# Nanobody mutations at a helical site on an Asgard SCP2 domain

The target is an SCP2 domain-containing protein from the Asgard group of archaea, and the sequence used here may be just one domain of it.

Target sequence: MTHDLLELMRERLAIGLEREATIDAIEGWERTAQLTLKEGPVYHFIVKDNTITLHEGPLDDADMRIQSDEETIRKLFLEEMSATAALFKRKLKVKGSTSDLMKLRHIF

The site was mostly helical and drew on two stretches of the target, Ser82 to Arg90 and Thr98 to Arg105, along with Val94 on a strand. The binder was a nanobody (VHH).

Starting nanobody: EVQLVESGGGLVQPGRSLTLSCAASGFTSIIEYMGWYRQAPGKQRELVAAIRGSSTSYADSVKGRFTISRDNAKNSIYLQMNSLRPEDTALYYCAAVLSPMNVLYWGQGTQVTVSS

Computed backbone of the complex, before any changes:
Amino acid sequence: MTHDLLELMRERLAIGLEREATIDAIEGWERTAQLTLKEGPVYHFIVKDNTITLHEGPLDDADMRIQSDEETIRKLFLEEMSATAALFKRKLKVKGSTSDLMKLRHIF
Amino acid sequence: EVQLVESGGGLVQPGRSLTLSCAASGFTSIIEYMGWYRQAPGKQRELVAAIRGSSTSYADSVKGRFTISRDNAKNSIYLQMNSLRPEDTALYYCAAVLSPMNVLYWGQGTQVTVSS
Repeated sequence: MTHDLLELMRERLAIGLEREATIDAIEGWERTAQLTLKEGPVYHFIVKDNTITLHEGPLDDADMRIQSDEETIRKLFLEEMSATAALFKRKLKVKGSTSDLMKLRHIF
Repeated sequence: EVQLVESGGGLVQPGRSLTLSCAASGFTSIIEYMGWYRQAPGKQRELVAAIRGSSTSYADSVKGRFTISRDNAKNSIYLQMNSLRPEDTALYYCAAVLSPMNVLYWGQGTQVTVSS
């Protein structure tokens, strides 16, 4: 298992994308999300063509904006913490339209 | 629109008790998490107590003194605050997260002042 966050996120996304339920949920969905970590790194996700890809760096005009820290994002991708717990504990902040944010769970 | 309304704050002497209430309305889905945050002047808002279903959790500074509870019939939560100390002086906010979730909702707050 890797301890590098970028590699972890890519591995977990790839696993999730093997599931039919995930592919069905993102069918036809084209959206972007920027992830900004308190430690400094910035990433972005692109949901397009029935897949989710993860990229380094900021994305101007992303549809959704996510703010968190490395520990929390690691726990979310490892399924050690739920997104709702992270939000309630203010370890995760999200901005975007209500409908887009409801689909965000498929990234985590 | 989800609304959270706090009540029960006031001025009390050290060692006394208060009960805070928070009533939730305007929700169209299940409120998964509810709880209390507080903010003292010049400080960041901090988590005090949370309830999710039957599970409760507390900040270390209030364990054994504060108890959170929930009345599902009234869509309300309560914070029983015993053995109050001057350090508990703060604006107390009710907070909630709905499922499936998008945002953290806040009330307007109720002031608790513990002073001689």

Every structure and binding effect described here was computed, and none was measured. Numbering is sequential along each chain and follows no antibody scheme. Each mutant was built on and compared with the parent, meaning the best design up to that point.

## CDR1 and CDR3 around target Thr84 and Phe88

The first mutant was Gly35Val/Leu104Asn. In the starting nanobody, Gly35 of CDR1 just grazed target Phe88, while Leu104 of CDR3 packed against the same residue. The pair was computed to be highly unfavorable, and no reliable binding pose emerged. Valine may have crowded the ring, or asparagine may have been too polar a partner for it, but the two effects could not be separated.

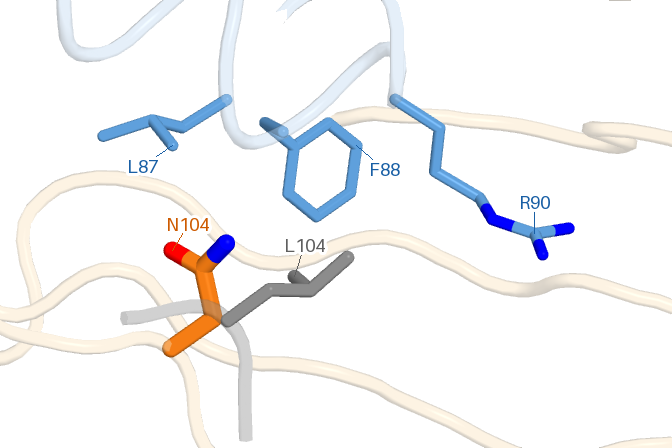
Leu104Asn is laid onto the parent's pose, with the old side chain in gray, the new one in orange, and target Leu87, Phe88 and Arg90 in blue. Dashes in these pictures mark polar contacts in a single prediction; the text follows the consensus of the predictions, so the two can differ.

Glu32Tyr/Asn102Phe replaced two polar side chains with aromatic ones. Glu32 in CDR1 had hydrogen-bonded to target Thr84 and rested against it, and Asn102 in CDR3 had leaned on target Leu101. This mutant was a far poorer predicted binder. It could not be placed on the target with confidence, which left open whether a lost hydrogen bond or the added bulk was responsible.

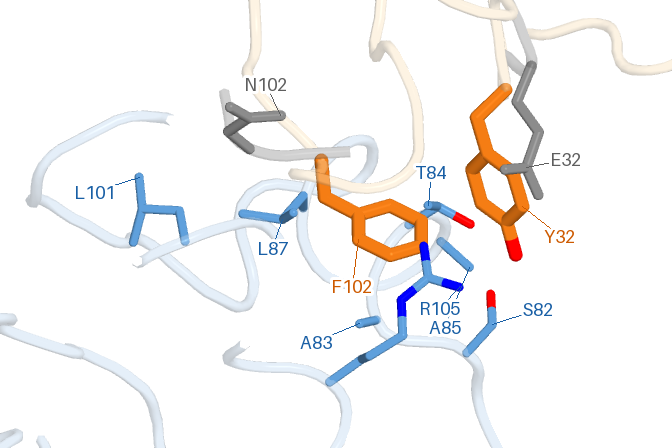
Glu32Tyr/Asn102Phe is overlaid on the parent's pose near target Ala83, Thr84, Leu87, Leu101 and Arg105.

Glu32Arg, made alone, reversed the charge of the residue that hydrogen-bonded to target Thr84. It was predicted to diminish binding sharply and gave no dependable pose. An arginine side chain cannot accept a hydrogen bond as a carboxylate does, and its positive charge was probably unwelcome at a site that already carried lysine and arginine.

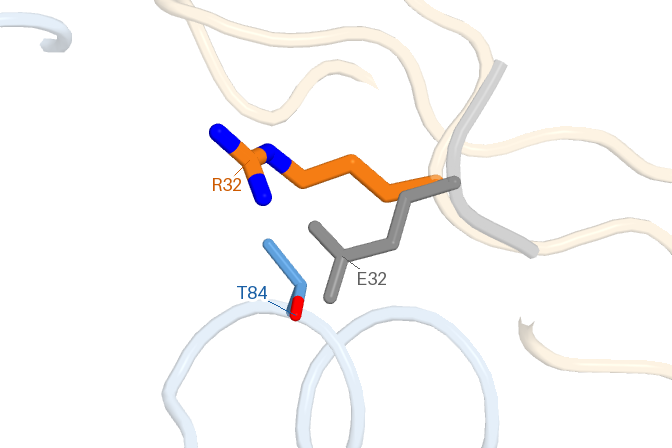
Glu32Arg is shown on the parent's pose beside target Thr84.

Leu98Ile/Leu104Phe exchanged two CDR3 leucines for other hydrophobic residues. Leu98 had only brushed target Thr84, whereas Leu104 lay against target Phe88. By the score the mutant was far inferior, and its position on the target was uncertain. Keeping the hydrophobic character was apparently not enough: isoleucine branches closer to the backbone, phenylalanine is larger and flatter, and either change of shape could have been at fault.

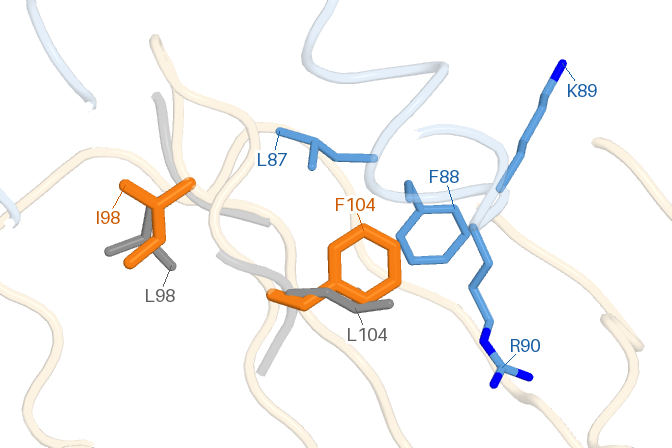
The Leu98Ile/Leu104Phe mutant is laid onto the parent's pose with target Leu87, Phe88, Lys89 and Arg90.

## CDR3 along the target's Thr98 to Arg105 stretch

Pro100Thr changed a CDR3 proline that made only glancing contact with target Met102 and Arg105. The mutation was predicted to be beneficial, and this mutant became the parent. The new threonine packed against target Met102. Since proline restricts the backbone, replacing it may have let the loop settle closer to the helix.

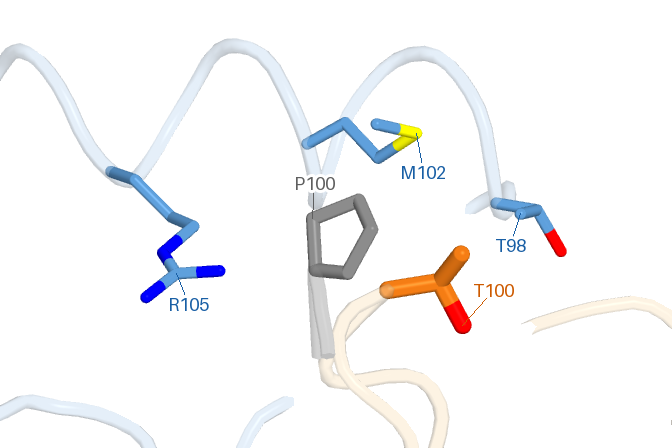
Pro100Thr is shown with target Thr98, Met102 and Arg105.

Asn102Leu came next, two residues along the loop. In the Thr100 parent, Asn102 was only lightly in touch with target Val94 and Leu101. Leucine was predicted to boost binding greatly and was carried forward. It nestled against target Ala83, Leu104 and Arg105, reaching both stretches of the site. Elsewhere, binder Glu32 gained a salt bridge to target Arg105 and binder Met101 gained packing against target Leu101, although binder Tyr37 stopped packing against target Phe88. The likely explanation is that this largely nonpolar patch suited a hydrocarbon side chain better than an amide, which is costly to take out of water, and that a better-seated loop helped other contacts form.

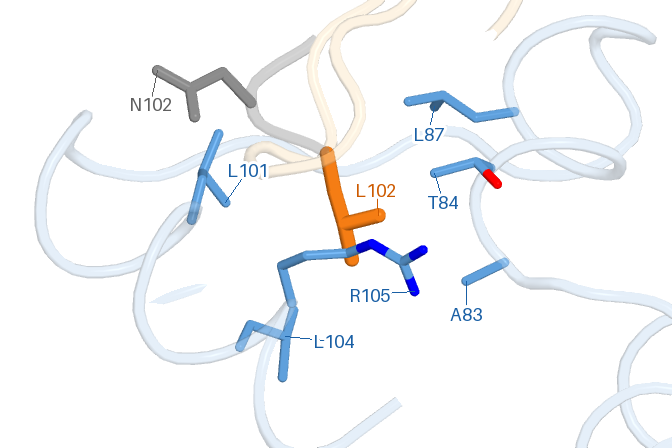
Asn102Leu is shown among target Ala83, Leu87, Leu101, Leu104 and Arg105, with the earlier binder laid onto the mutant's pose.

## CDR3 and the residues surrounding target Phe88

Ala96Leu/Met101Leu altered both the base and the middle of CDR3. Ala96 had been at the edge of contact with target Phe88, and Met101 had lain across target Thr98, Leu101 and Met102. The combination was predicted to be strongly deleterious. No trustworthy pose was obtained, so the contacts offered no explanation. A lack of room for leucine near target Phe88 is plausible, but neither mutation was tried alone.

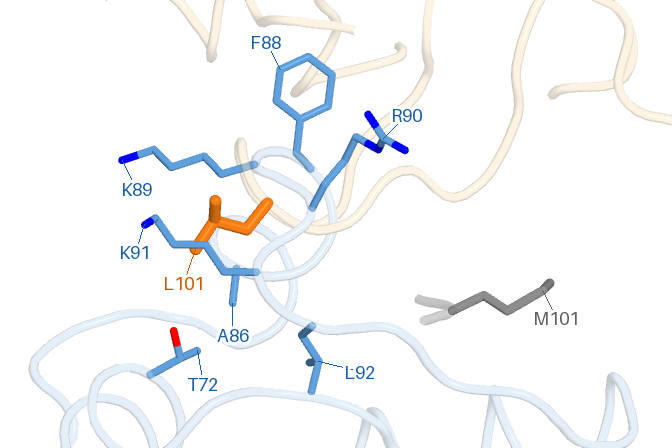
Met101Leu is overlaid on the parent's pose, with target Phe88, Lys89, Arg90 and Lys91 among the residues drawn.

Leu98Gly removed a CDR3 side chain that scarcely reached target Thr84. The result was a much poorer predicted binder. Glycine made no consistent target contact, the nanobody shifted on the site, and binder Leu102 lost its packing against target Ala83. Leu98 may therefore have helped hold the loop in shape, a job that flexible glycine would do badly. A residue can matter to an interface while hardly touching the target.

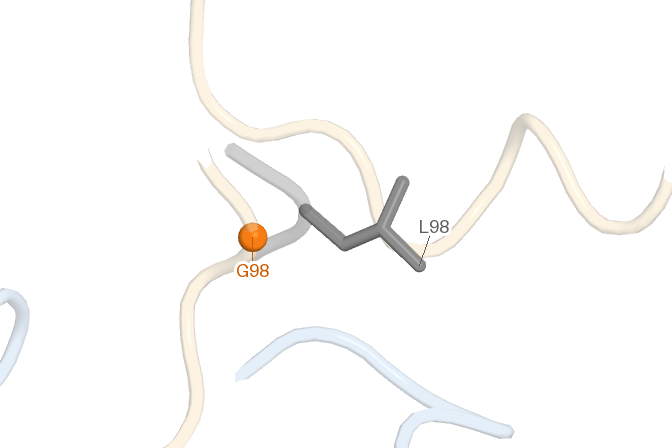
Leu98Gly is shown with the earlier binder laid onto the mutant's pose and no target residue near enough to draw.

Tyr33Arg/Leu104Lys put positive charges in CDR1 and CDR3. Tyr33 had covered target Thr84, Ala85 and Phe88, and in this parent binder Leu104 met target Leu87, Phe88 and Arg90. These substitutions were computed to be very unfavorable, leaving no convincing pose. Together they replaced two packing partners of Phe88 with cations close to target Lys89 and Arg90, so lost packing and charge repulsion were both possible causes.

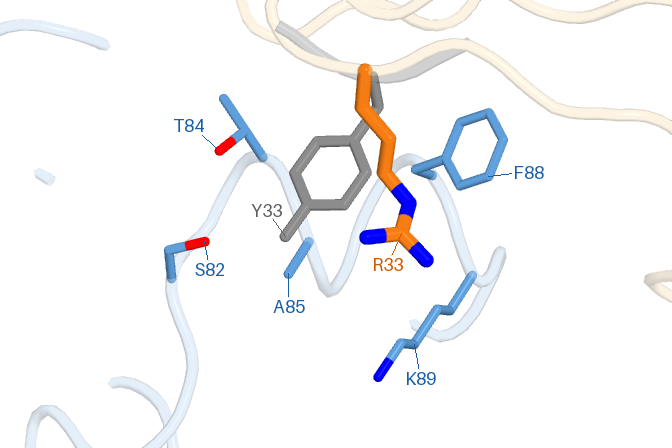
Tyr33Arg is laid onto the parent's pose near target Ser82, Thr84, Ala85, Phe88 and Lys89.

Tyr33Val/Gly35Met redistributed bulk within CDR1. It shortened the tyrosine that lay over target Thr84, Ala85 and Phe88, and added a long side chain where glycine had skimmed Phe88. This mutant was far inferior to the parent by the score, and its complex could not be modelled reliably. Volume added at one position evidently did not make up for volume removed at the other, and either mutation could have been harmful by itself.

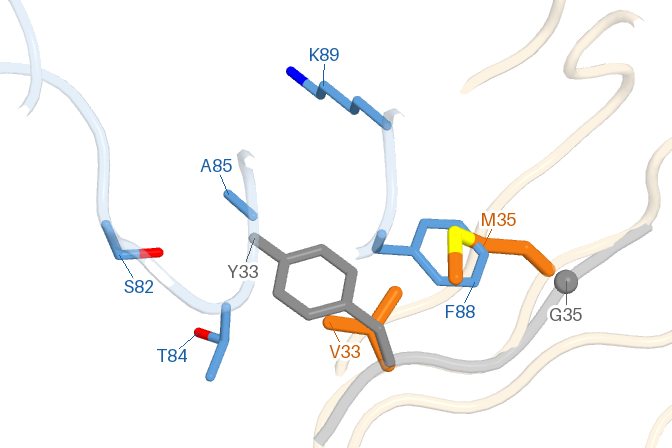
Tyr33Val/Gly35Met appears on the parent's pose with target Thr84, Ala85, Phe88 and Lys89.

Gly35Thr changed only the glycine, with its marginal contact to target Phe88. Even this modest side chain was predicted to diminish binding severely, and no clear pose remained. Here the effect belonged to position 35 alone. Glycine probably served by leaving space for the target's ring, although an effect on the nanobody's own fold could not be excluded.

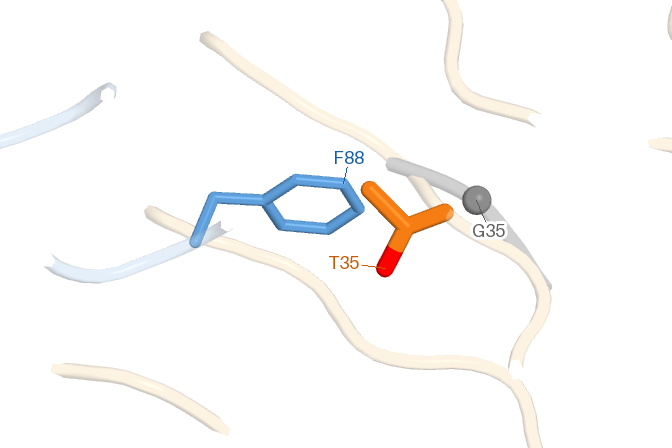
Gly35Thr is overlaid on the parent's pose next to target Phe88.

Ala50Val enlarged a CDR2 residue that sat against target Phe88. It was predicted to be neutral, and the parent kept alanine. Valine touched the same target residue, and binder Tyr37 regained its packing there. There seemed to be room for a larger side chain on this side of Phe88, but little to gain from filling it.

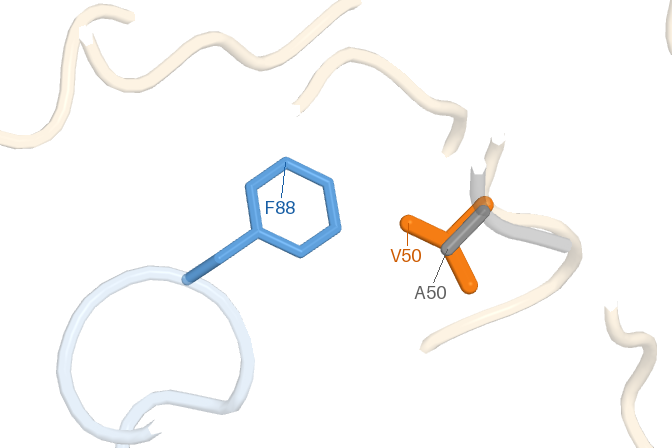
Ala50Val is shown beside target Phe88.

## CDR3 and CDR1 across both stretches of the site

Leu102Tyr placed an aromatic ring where the binder's leucine had contacted target Ala83, Leu104 and Arg105. It gave a poorer predicted binder, so leucine stayed. Tyrosine retained those partners and also reached target Leu87 and Val94, but the salt bridge between binder Glu32 and target Arg105 disappeared. The larger ring may have disturbed the arginine, costing more than the wider packing returned.

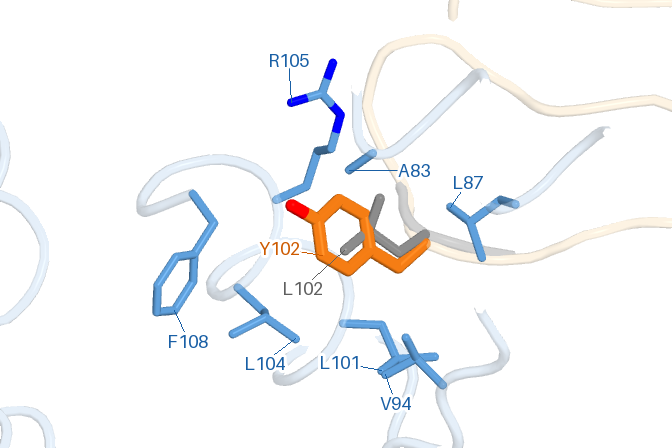
Leu102Tyr is shown among target Ala83, Leu87, Val94, Leu104 and Arg105.

Leu104Trp introduced the largest side chain at the CDR3 position that touched target Leu87, Phe88 and Arg90. The change was computed to be strongly unfavorable, and no credible pose was found. Tryptophan was probably too big for the space. A need for a nonpolar residue of about leucine's size would also fit the asparagine, phenylalanine and lysine mutants, although each of those carried a second mutation.

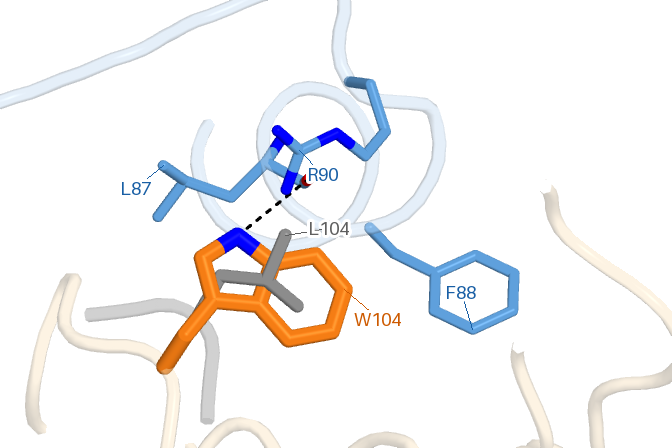
Leu104Trp is shown with target Leu87, Phe88 and Arg90.

Met34Glu/Val103Met involved two residues on the margins of contact, Met34 of CDR1 near target Phe88 and Val103 of CDR3 near target Leu87 and Leu101. By the score it was level with the parent, and neither mutation was kept. Glu34 still only grazed Phe88, while Met103 now packed against target Leu101. That contact may have been worth little, or its benefit may have been cancelled by a charge at position 34, which usually points into a nanobody's core.

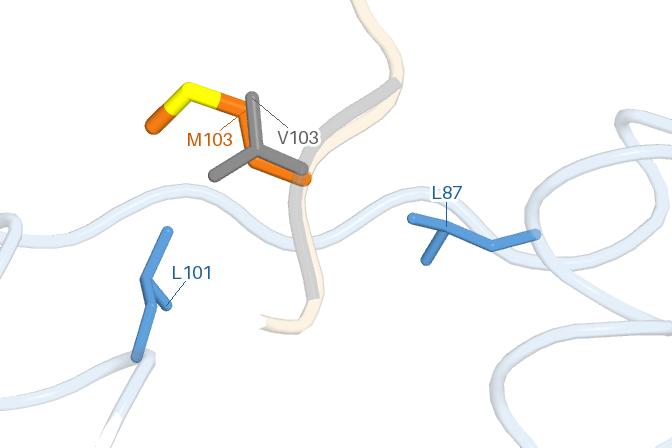
Val103Met is shown near target Leu87 and Leu101.

Gly35His put an imidazole ring on the CDR1 position that just reached target Phe88. It was predicted to be highly deleterious, with no well-defined pose. Histidine thus behaved as threonine had, and as valine and methionine had in double mutants. Because these side chains differ so much in chemistry, a shortage of space was the simplest interpretation.

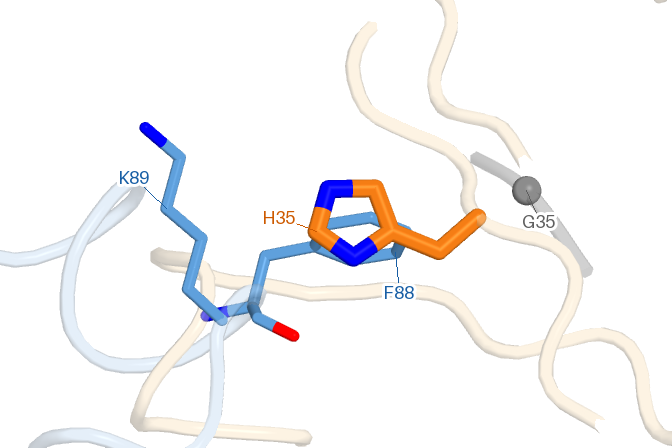
Gly35His is laid onto the parent's pose beside target Phe88 and Lys89.

Met101Val/Val103Ile changed the residues on either side of binder Leu102. Met101 had spanned target Thr98, Leu101 and Met102, while Val103 had little contact with target Leu87 and Leu101. The double mutant was a better predicted binder and took over as the parent. Val101 held on to target Leu101 and Met102, and Ile103 packed against target Thr98 and Leu101. Between them, binder Leu102 gained packing against target Leu87 and a backbone-to-backbone hydrogen bond with target Leu101. Beta-branched residues favor an extended backbone, so the pair may have steadied this segment and drawn it closer to the target. Neither mutation could be credited individually.

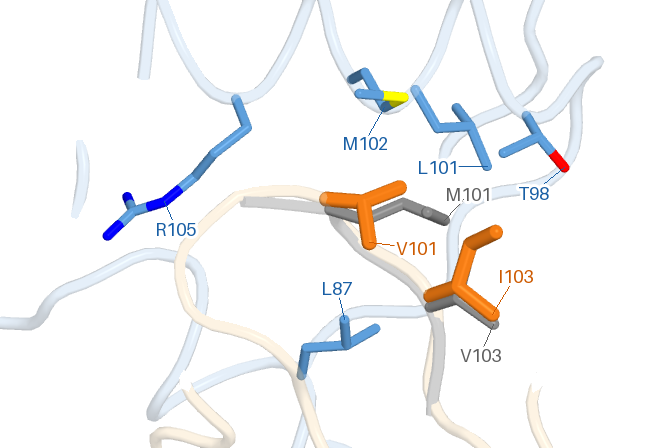
Met101Val/Val103Ile is shown with target Leu87, Thr98, Leu101, Met102 and Arg105.

## The CDR2 side of the interface

Ala50Trp swapped the methyl group that rested on target Phe88 for an indole ring. The mutation was computed to be neither favorable nor unfavorable and was not adopted. Tryptophan kept the contact with Phe88 and extended to target Lys89. Taken with the valine result, this suggested a fairly open position where extra contact added little.

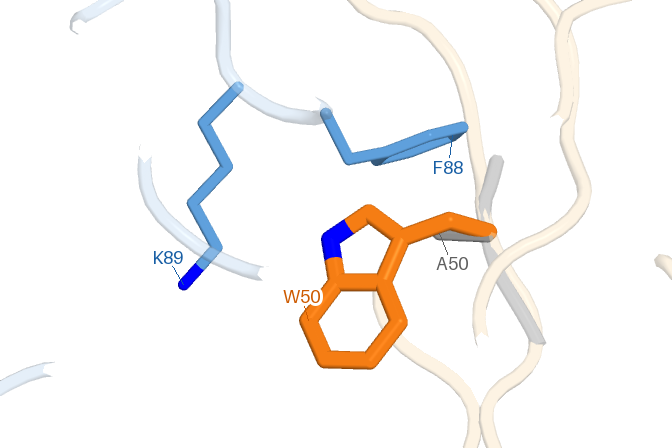
Ala50Trp is shown beside target Phe88 and Lys89.

Arg52Lys exchanged one basic residue for another at a CDR2 position with no persistent target contact. Predicted binding was essentially unchanged, and arginine remained. Lysine found no lasting partner either, as might be expected of a conservative change outside the contact surface.

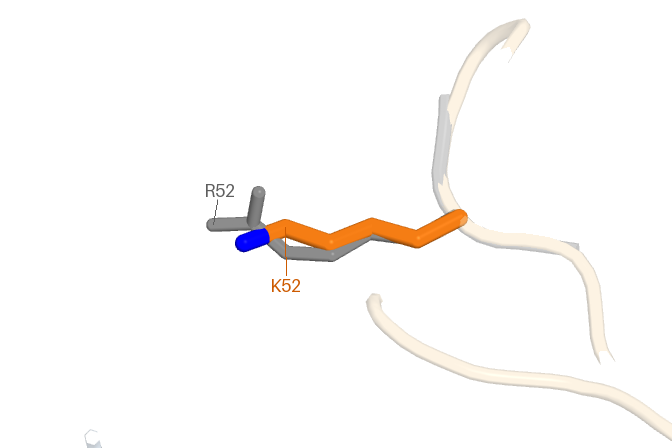
Arg52Lys is shown with no target residue close enough to appear.

## The interface as a whole

The best design overall carried Pro100Thr/Met101Val/Asn102Leu/Val103Ile, four consecutive mutations in CDR3. It was a far better predicted binder than the starting nanobody, and its interface was modelled with confidence.

Final nanobody: EVQLVESGGGLVQPGRSLTLSCAASGFTSIIEYMGWYRQAPGKQRELVAAIRGSSTSYADSVKGRFTISRDNAKNSIYLQMNSLRPEDTALYYCAAVLSTVLILYWGQGTQVTVSS

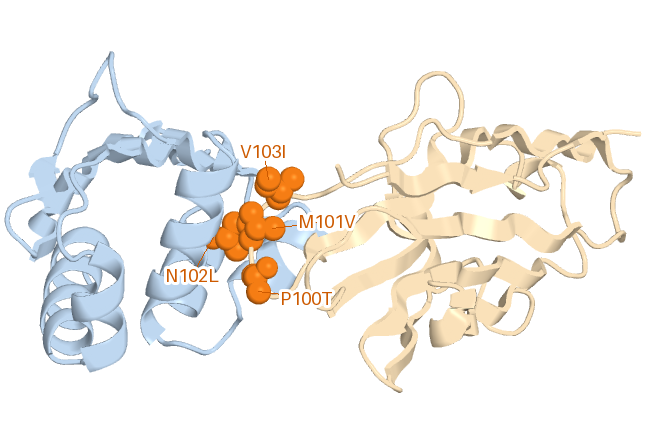
The whole final complex is shown with the target in pale blue, the binder in pale orange, and the side chains that differ from the start as orange spheres.

The predictions favored a binder that enclosed target Phe88 with aromatic and aliphatic side chains. Binder Tyr33, Leu47, Ala50, Val97 and Leu104 supplied these, with Gly35 apparently leaving the necessary room. The framework also took part: binder Tyr37 hydrogen-bonded to the backbone of target Phe88, Tyr37 and Trp106 lay against target Arg90, and the backbone of binder Arg45 hydrogen-bonded to that arginine. At binder position 32 the preference was for glutamate, which linked target Thr84 and Arg105 through a hydrogen bond and a salt bridge.

Along the target's Thr98 to Arg105 stretch, the predictions favored medium-sized aliphatic residues in CDR3. Binder Leu102 gave the largest gain and did best when flanked by Val101 and Ile103. Backbone hydrogen bonds from binder Ser99 to target Arg105 and from binder Leu102 to target Leu101 accompanied this packing. Threonine was preferred to proline at position 100, and leucine to glycine at 98, probably for the shape of the loop, since neither was a main contact in the final complex.

The changes to avoid, according to the predictions, were a side chain at binder position 35, arginine at 32, glycine at 98, tryptophan at 104 and, less severely, tyrosine in place of Leu102. Replacing Tyr33 also looked risky, though it was tested only in double mutants. Positions 50 and 52 tolerated the substitutions tried but gave nothing back. Overall, the predictions favored nonpolar side chains sized to the available space, with the polar contacts of Glu32 left intact.